Student: The target is N-acetyl-gamma-glutamyl-phosphate reductase from Cereibacter sphaeroides.

Target sequence: MVQNIAILGASGYTGAELVRLIATHPSMRIVALSGDRKAGMAMAEVFPFLRHLDLPRLQKIEEIDFSSVDLAFCALPHATSQAVIAGLPRDLKIVDLSADFRLRDPAAYETWYGKPHAAPELQKEAVYGLTEFYRDEIRAARLVAGTGCNAATGQYAIRPLIEAGVIDLDDILIDLKAGVSGAGRSLKENLLHAELSEGTHAYSAGGRHRHLGEFDQEFSKIAGRPVQVRFTPHLTPMNRGILANVYVKGDPQAVHRALTERYLTETFLEVLPFGALPSTRDIRGSNYVHIGVIGDRVPGCAMVVAVLDNLCKGSSGQAIQNANLMLGLDEAEGLRLAPVFP

Starting minibinder: MEKYFNKFLDDFEYHPKNFKEKVRRVLRKIKRQALDPETFREYLKKFFKVALERYKKTKNKRLLDVLELIVKAMGKDSKELKIEFEEAKKL

Predicted complex (target, then binder):
């Protein structure tokens, strides 16, 4: 049975990625696309590479008839999704790609996002959309909050280690390299080609990145006590991809075994042979995560390297994986596409 | 690990048509991911144990297919599991 899909906020990178993936999804059909300032345009006018697809014109959200929609993806700017989703039909299933419903505690939301949450009662319904760890809750959910892309990458590398009790919880460091598409499609001087190419820089360093809210929430929940990680993201001159270097105190072989055993039944998680390290080129354009583990120079320390595509597995691919579960579809349906190499 | 094999087996409630293919993918992944032959046998024995316990509770015939696929994947070292599989078929 084909499911009718709406995409709210379809004119950004994550919207384009949702269209790319859904276009070949055998059980999903796009019946509505929203764009604020681009309402009335064809999608091919916004994204010429979609000209061969038979897609609806962009509309205003209030023009969409949700009575025939089985699930909506919400790819709206942060702080916008709260009010929009509160106004959607109560029986409509929603995957929100924004940050608006990721943090269970409204006080934590205010700390990290600078404003009170506009829909704290609706937040109580939201399920954190880290698929491989919340699968049963996602199947039953009406509202799933997609994770931050850096937060997903770090959690894939670390969460099984906390669960297995194989690392020191007070000494976790994440040094992460992010592709520029993670900064979004809005025009900004620091993202111009001449300012971004051939260079790399740290950003939101020293505990300022909002994805720390997700790490605090999730690692503390698993550990049963407060856990804080040191996290420094870097913006690098690649369009897609995240490479996270994670430094932990634990026996490297035990770390590798914990990751291997946790992910044996997970379609999209691949743990490399001990000593091998992944590259973002090996997962680019796909829903796969590659994880490598090596011993560090310091005895009793290990390095875990995780890579994923920030737009796919880190965002729109994750969202479709969650939607598959919510709609009673095969979790991996439409998501087994190979990476684009090089 | 046994917890995650059990969660994997929950999936045939949702997608019974493709379940054998999903099991074969997991078995290939176990073979690819196991460090050595002893570890491979350990993982398969744990998967077999989980599937057998579920079959005893539910009597779902598709779980006999899972047990058979694991026995085949174990190959020459499957004697113990073959005995348990043949006993399970009598239930």

Every structure and binding outcome here is computed, not measured.

Is the F8M+K29E mutant an upgrade or a downgrade for binding?

Tutor: Binder Phe8 rests on target Thr265, while binder Lys29 lies against target Leu264 and hydrogen-bonds to the backbone of Tyr263, Glu266 and Leu269. The prediction is a large downgrade. No reliable bound arrangement emerges. Glutamate cannot donate hydrogen bonds to backbone carbonyls as lysine does, which is a likely cause, though F8M may contribute.

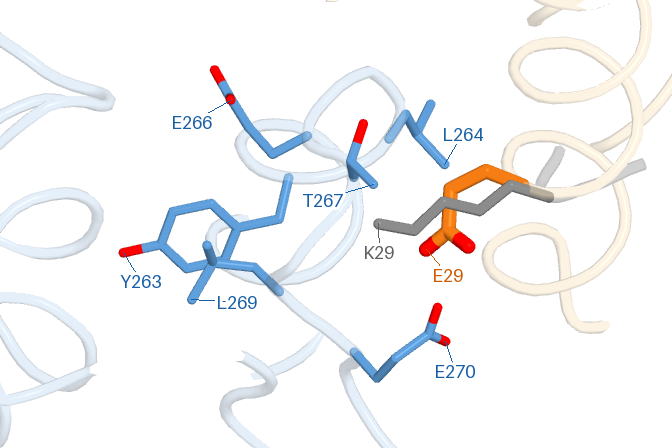
K29E overlaid on the starting pose near target Tyr263, Glu266 and Leu269, with the old side chain gray, the new one orange and target residues blue. Only one of the repeated predictions is pictured each time, with dashes for its possible hydrogen bonds; a bond that most other predictions lack is treated as absent in the text.

Student: How would you rate R32E+Y43S?

Tutor: Binder Arg32 forms a salt bridge with target Glu270. Binder Tyr43 hydrogen-bonds to target Glu261 and leans on both it and Leu264. Harmful, the predictions suggest. Neither new residue keeps a steady contact, and binder Tyr4 loses its hydrogen bonds. Serine is probably too short to reach, and glutamate poorly suited to an acidic neighbour.

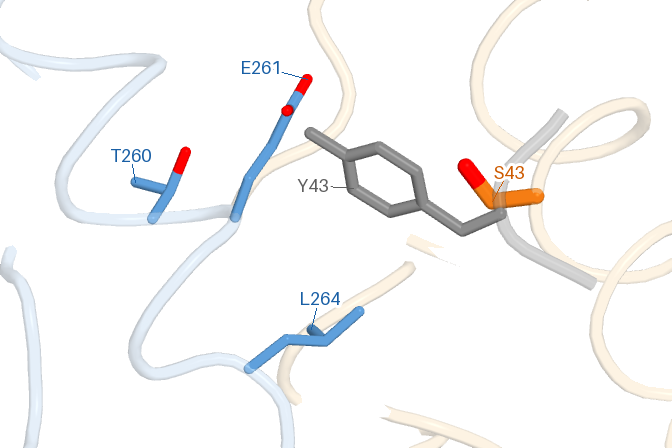
Y43S beside target Thr260, Glu261 and Leu264.

Student: What does D11W+Y14Q do to the strength of the complex?

Tutor: Both old residues meet target Arg139, Asp11 through a salt bridge and Tyr14 through packing. The pair is predicted to weaken it. Binder Trp11 touches target Arg139 and Leu325, and binder Gln14 hydrogen-bonds to that arginine. These gains apparently cannot offset losing the salt bridge, another between binder Lys7 and target Asp136, and binder His15's hold on target Leu329.

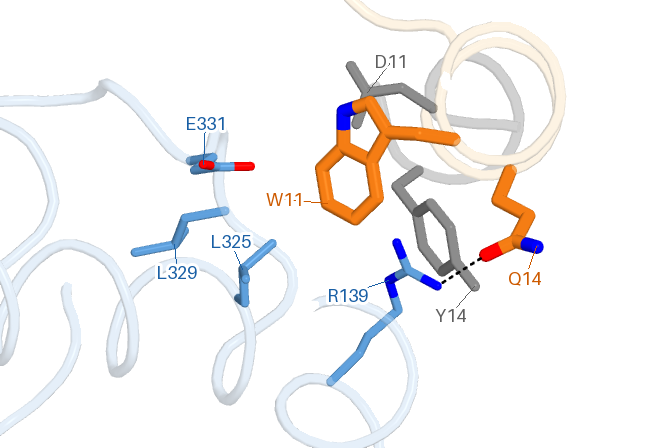
D11W+Y14Q near target Arg139, Leu325 and Leu329.

Student: Does the M1W+R32K mutant hold the target more tightly?

Tutor: Binder Met1 lies on target Glu261 and Leu264, and Arg32 has its bridge to target Glu270. Seemingly not; its predicted grip loosens greatly. Binder Lys32 keeps the bridge. Binder Trp1 hydrogen-bonds to target Glu261 but leaves Leu264, and binder Tyr4 loses its hydrogen bond to target Arg262. Tryptophan may be too bulky, but the contacts hardly explain so large a drop.

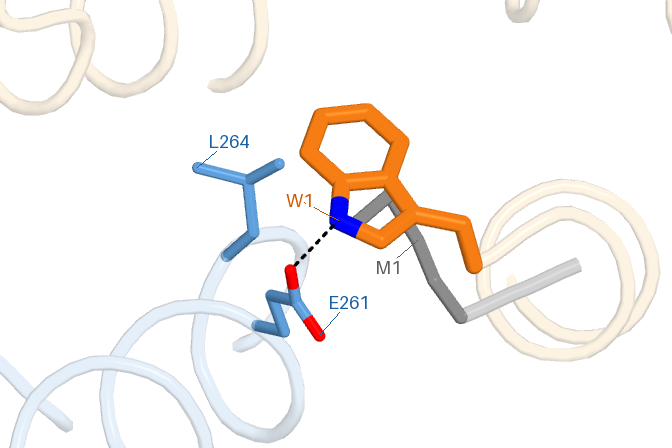
M1W beside target Glu261 and Leu264.

Student: Is D11E+N18V an upgrade or a downgrade?

Tutor: Binder Asp11 pairs with target Arg139, while binder Asn18, in the second helix, has no steady target contact. A predicted upgrade, so this becomes the working design. Oddly, binder Glu11 gives up the bridge and sits near target Glu331, a like charge, and binder Val18 gains no contact. The contacts do not explain the improvement.

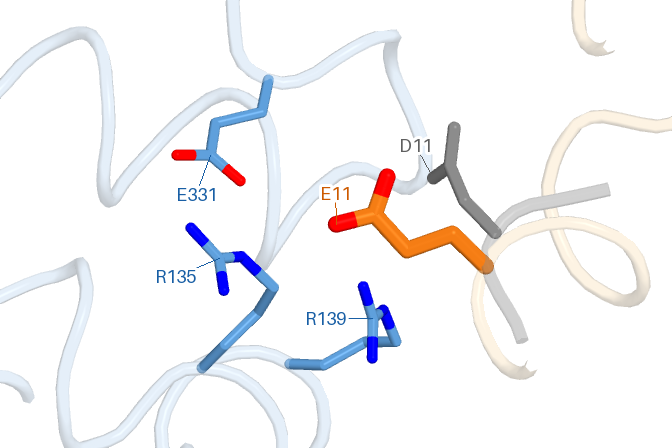
D11E among target Arg135, Arg139 and Glu331.

Student: How does E11Q+R25K rate on that design?

Tutor: Both old residues face like charges: binder Glu11 is near target Glu331, and binder Arg25 rests against target Arg336. Most likely neutral, by the prediction, so the working design stays. Binder Gln11 only grazes target Arg139, and binder Lys25 remains near target Arg336, so any repulsion there probably persists.

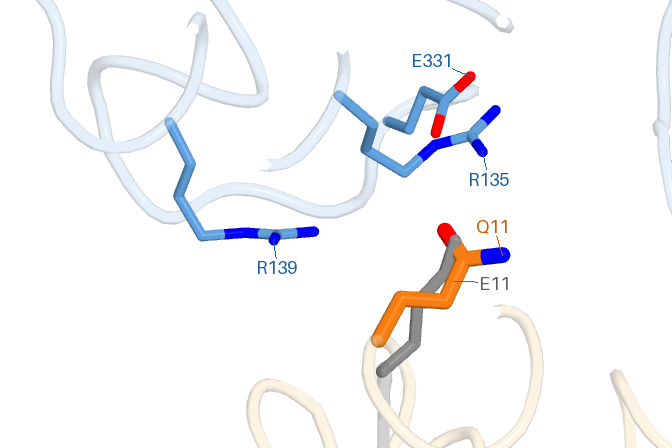
E11Q among target Arg135, Arg139 and Glu331.

Student: What does M1F+F8L do to the complex?

Tutor: Binder Met1 covers target Glu261 and Leu264, and binder Phe8 covers target Thr265. It weakens the modelled complex. Phenylalanine keeps both of methionine's contacts, but binder Leu8 scarcely reaches the threonine, and binder Lys22 loses its salt bridge to target Asp330. Thinner packing at position 8 is a plausible cause, though neither replacement is tested alone.

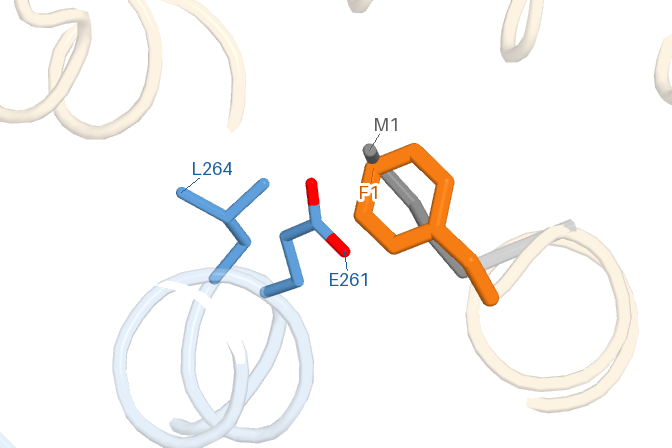
M1F beside target Glu261 and Leu264.

Student: Does M1N+E11R hold on more tightly?

Tutor: This replaces the methionine on target Glu261 and Leu264, and the glutamate near target Glu331. Seemingly not; the computed grip loosens. Binder Arg11 gains a salt bridge to target Glu266 and a hydrogen bond to the Thr265 backbone, but presses against the target's positive Arg135. Binder Asn1 merely brushes target Glu261. Repulsion and lost nonpolar contact may outweigh the new bonds.

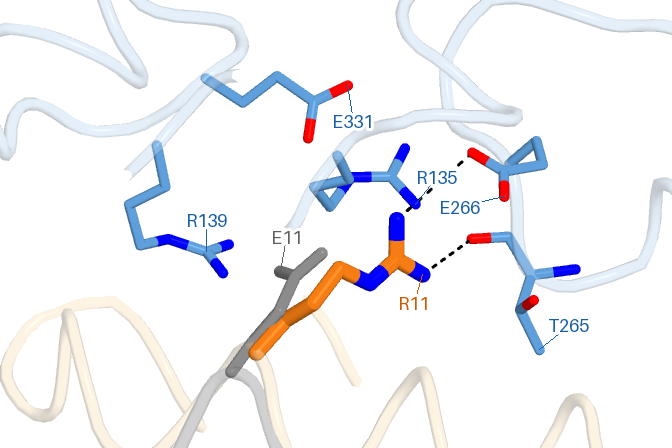
E11R near target Arg135, Thr265 and Glu266.

Student: Upgrade or downgrade for M1L+A34G?

Tutor: Binder Met1 again starts on target Glu261 and Leu264, while binder Ala34 sits in a loop without steady target contact. A predicted upgrade, and both replacements join the working design. Leucine keeps only the Glu261 contact, but binder Tyr4 and Phe5 now settle onto target Glu261 and Leu264 respectively, although Tyr4 and binder Gln33 lose other contacts. Leucine, or a more flexible glycine loop, may let the first helix seat better.

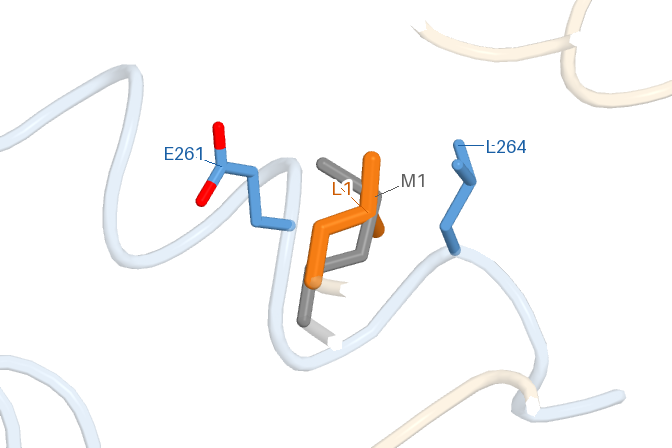
M1L beside target Glu261 and Leu264.

Student: How would you rate Y4T+Q33H?

Tutor: Binder Tyr4 lies across target Glu261 and Arg262. Binder Gln33 touches target Thr260 and hydrogen-bonds to the Val271 backbone. Most likely harmful to predicted binding. Histidine preserves glutamine's contacts and adds packing on Val271. Threonine bonds to the backbone of target Glu261 and touches Thr265, but leaves Arg262. Losing the broad aromatic ring seems the likelier cost.

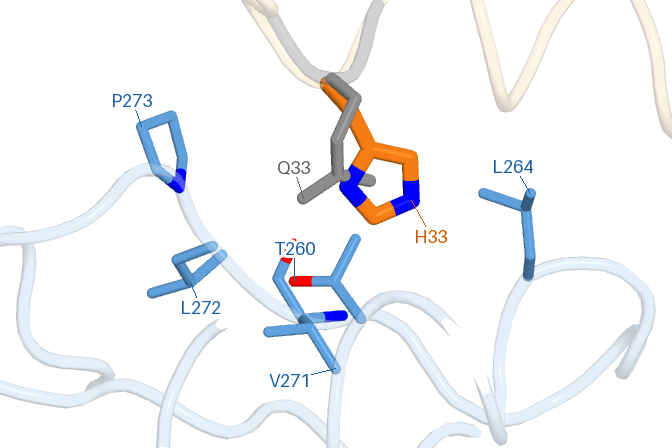
Q33H near target Thr260, Val271 and Pro273.

Student: What does Y14R+R25M+Q33A do to the complex?

Tutor: Binder Tyr14 rests on target Arg139, binder Arg25 on target Arg336, and binder Gln33 meets target Thr260 and Val271. The trio is predicted to strengthen it and enters the working design. Binder Met25 lies on target Thr267 and removes a positive charge from beside Arg336, plausibly the benefit. That is uncertain, since binder Arg14 creates a similar pairing with target Arg139. Binder Ala33 makes only glancing contacts, and binder Arg32 loses its bridge.

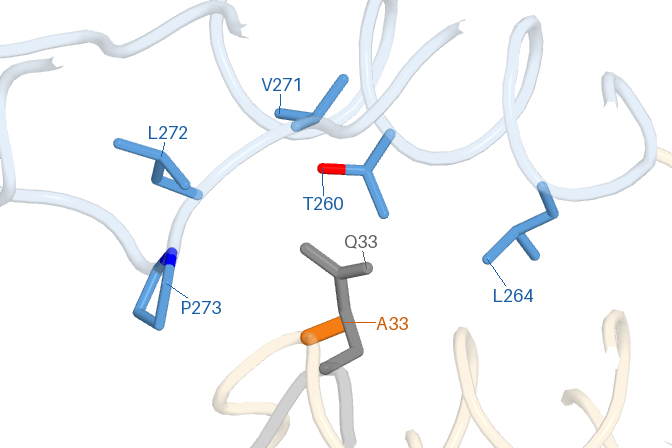
Q33A near target Thr260, Val271 and Pro273.

Student: Does R28W+Y43T tighten the hold?

Tutor: Binder Arg28 has no steady target partner, while binder Tyr43 still bonds to target Glu261 and covers Leu264. Seemingly not; the modelled hold loosens. Tryptophan finds no partner either, and threonine only skims Leu264. Binder Arg32 regains its bridge, but that apparently cannot make up for the missing tyrosine.

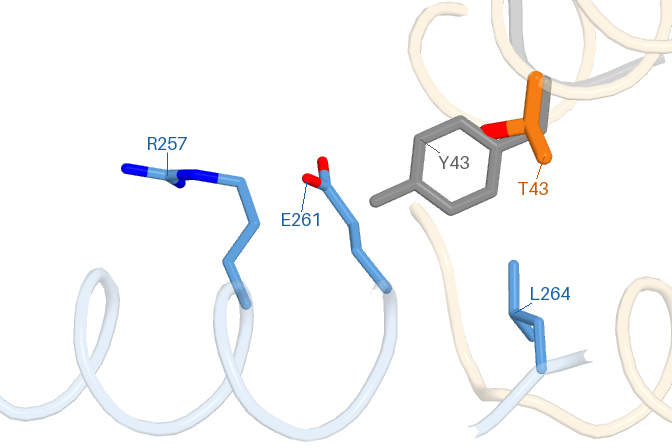
Y43T near target Arg257, Glu261 and Leu264.

Student: Is L1N+R14H+Y43K an upgrade or a downgrade?

Tutor: Binder Leu1 touches target Glu261, binder Arg14 touches target Arg139, and binder Tyr43 spans target Glu261 and Leu264. A large predicted downgrade. Lysine reaches both of tyrosine's partners and even forms a salt bridge with Glu261. However, binder Asn1 hardly makes contact, His14 has no steady partner, and His15 leaves target Leu329 and Asp330. The damage may be spread across all these sites.

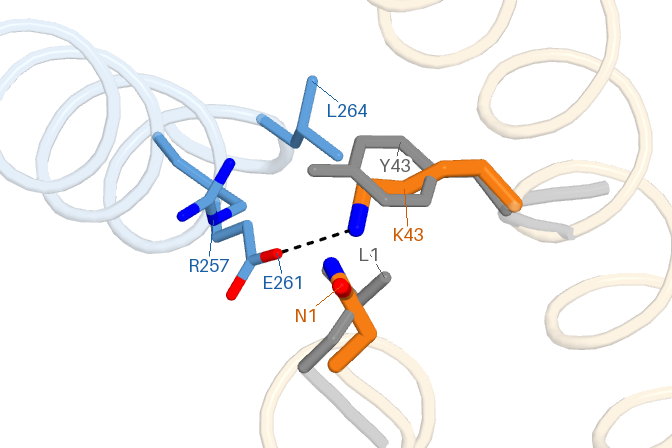
L1N+Y43K near target Arg257, Glu261 and Leu264.

Student: How does E21N+V26H rate?

Tutor: In the working design, binder Glu21 forms a salt bridge with target Arg336, and binder Val26 sits on target Thr265. Very harmful, by the prediction. Asparagine loses the bridge. Histidine keeps the Thr265 contact and bonds to the backbone of target Leu264, but binder Met25 comes off target Thr267. The lost charge pair and crowding by the larger ring could both matter.

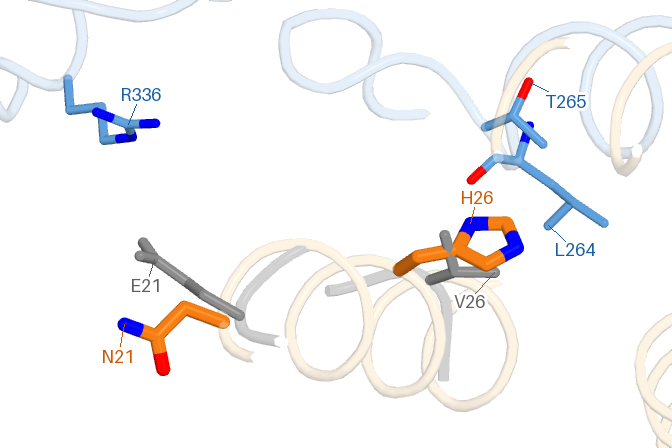
E21N+V26H near target Leu264, Thr265 and Arg336.

Student: Which design comes out best overall?

Tutor: The working design carrying M1L+D11E+Y14R+N18V+R25M+Q33A+A34G. It is predicted to bind far better than the start, with a confidently modelled interface.

Its sequence: LEKYFNKFLDEFERHPKVFKEKVRMVLRKIKRAGLDPETFREYLKKFFKVALERYKKTKNKRLLDVLELIVKAMGKDSKELKIEFEEAKKL

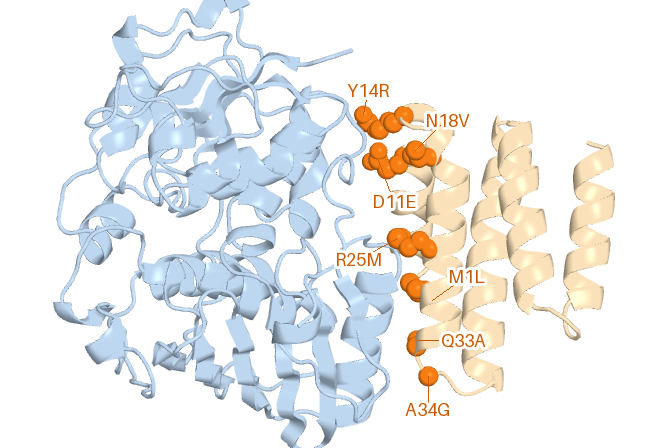
The whole final complex, with the target pale blue, the binder pale orange and side chains that differ from the start as orange spheres.

Student: So what does this target want from a binder?

Tutor: The predictions favor nonpolar and aromatic cover over the target stretch from Glu261 to Thr267. Binder Phe5, Phe8 and a compact Val26 gather on target Thr265, while binder Leu1, Tyr4, Ile30 and Met25 meet target Glu261, Arg262, Leu264 and Thr267 respectively. Two binder residues combine packing with hydrogen bonds and look worth keeping: Lys29, which reaches the target backbone, and Tyr43, which reaches target Glu261.

Around that patch, the favored design pairs opposite charges. Binder Glu21, Lys22 and Glu42 meet target Arg336, Asp330 and Arg257 respectively, and binder Glu11 bridges to target Arg139 in the final model. Binder His15 adds packing on target Leu329 and Asp330. The original contacts of binder Arg32 and Gln33 appear dispensable.

The predictions disfavor mutants that reverse the binder's charge at 29, replace either tyrosine at 4 or 43, shrink 8, enlarge 26 while neutralizing 21, or put an aromatic residue or asparagine at 1. Because the replacements always come in groups, each of these preferences is an inference. An added hydrogen bond or salt bridge is no guarantee, since several mutants gain one while losing packing and are predicted to bind worse.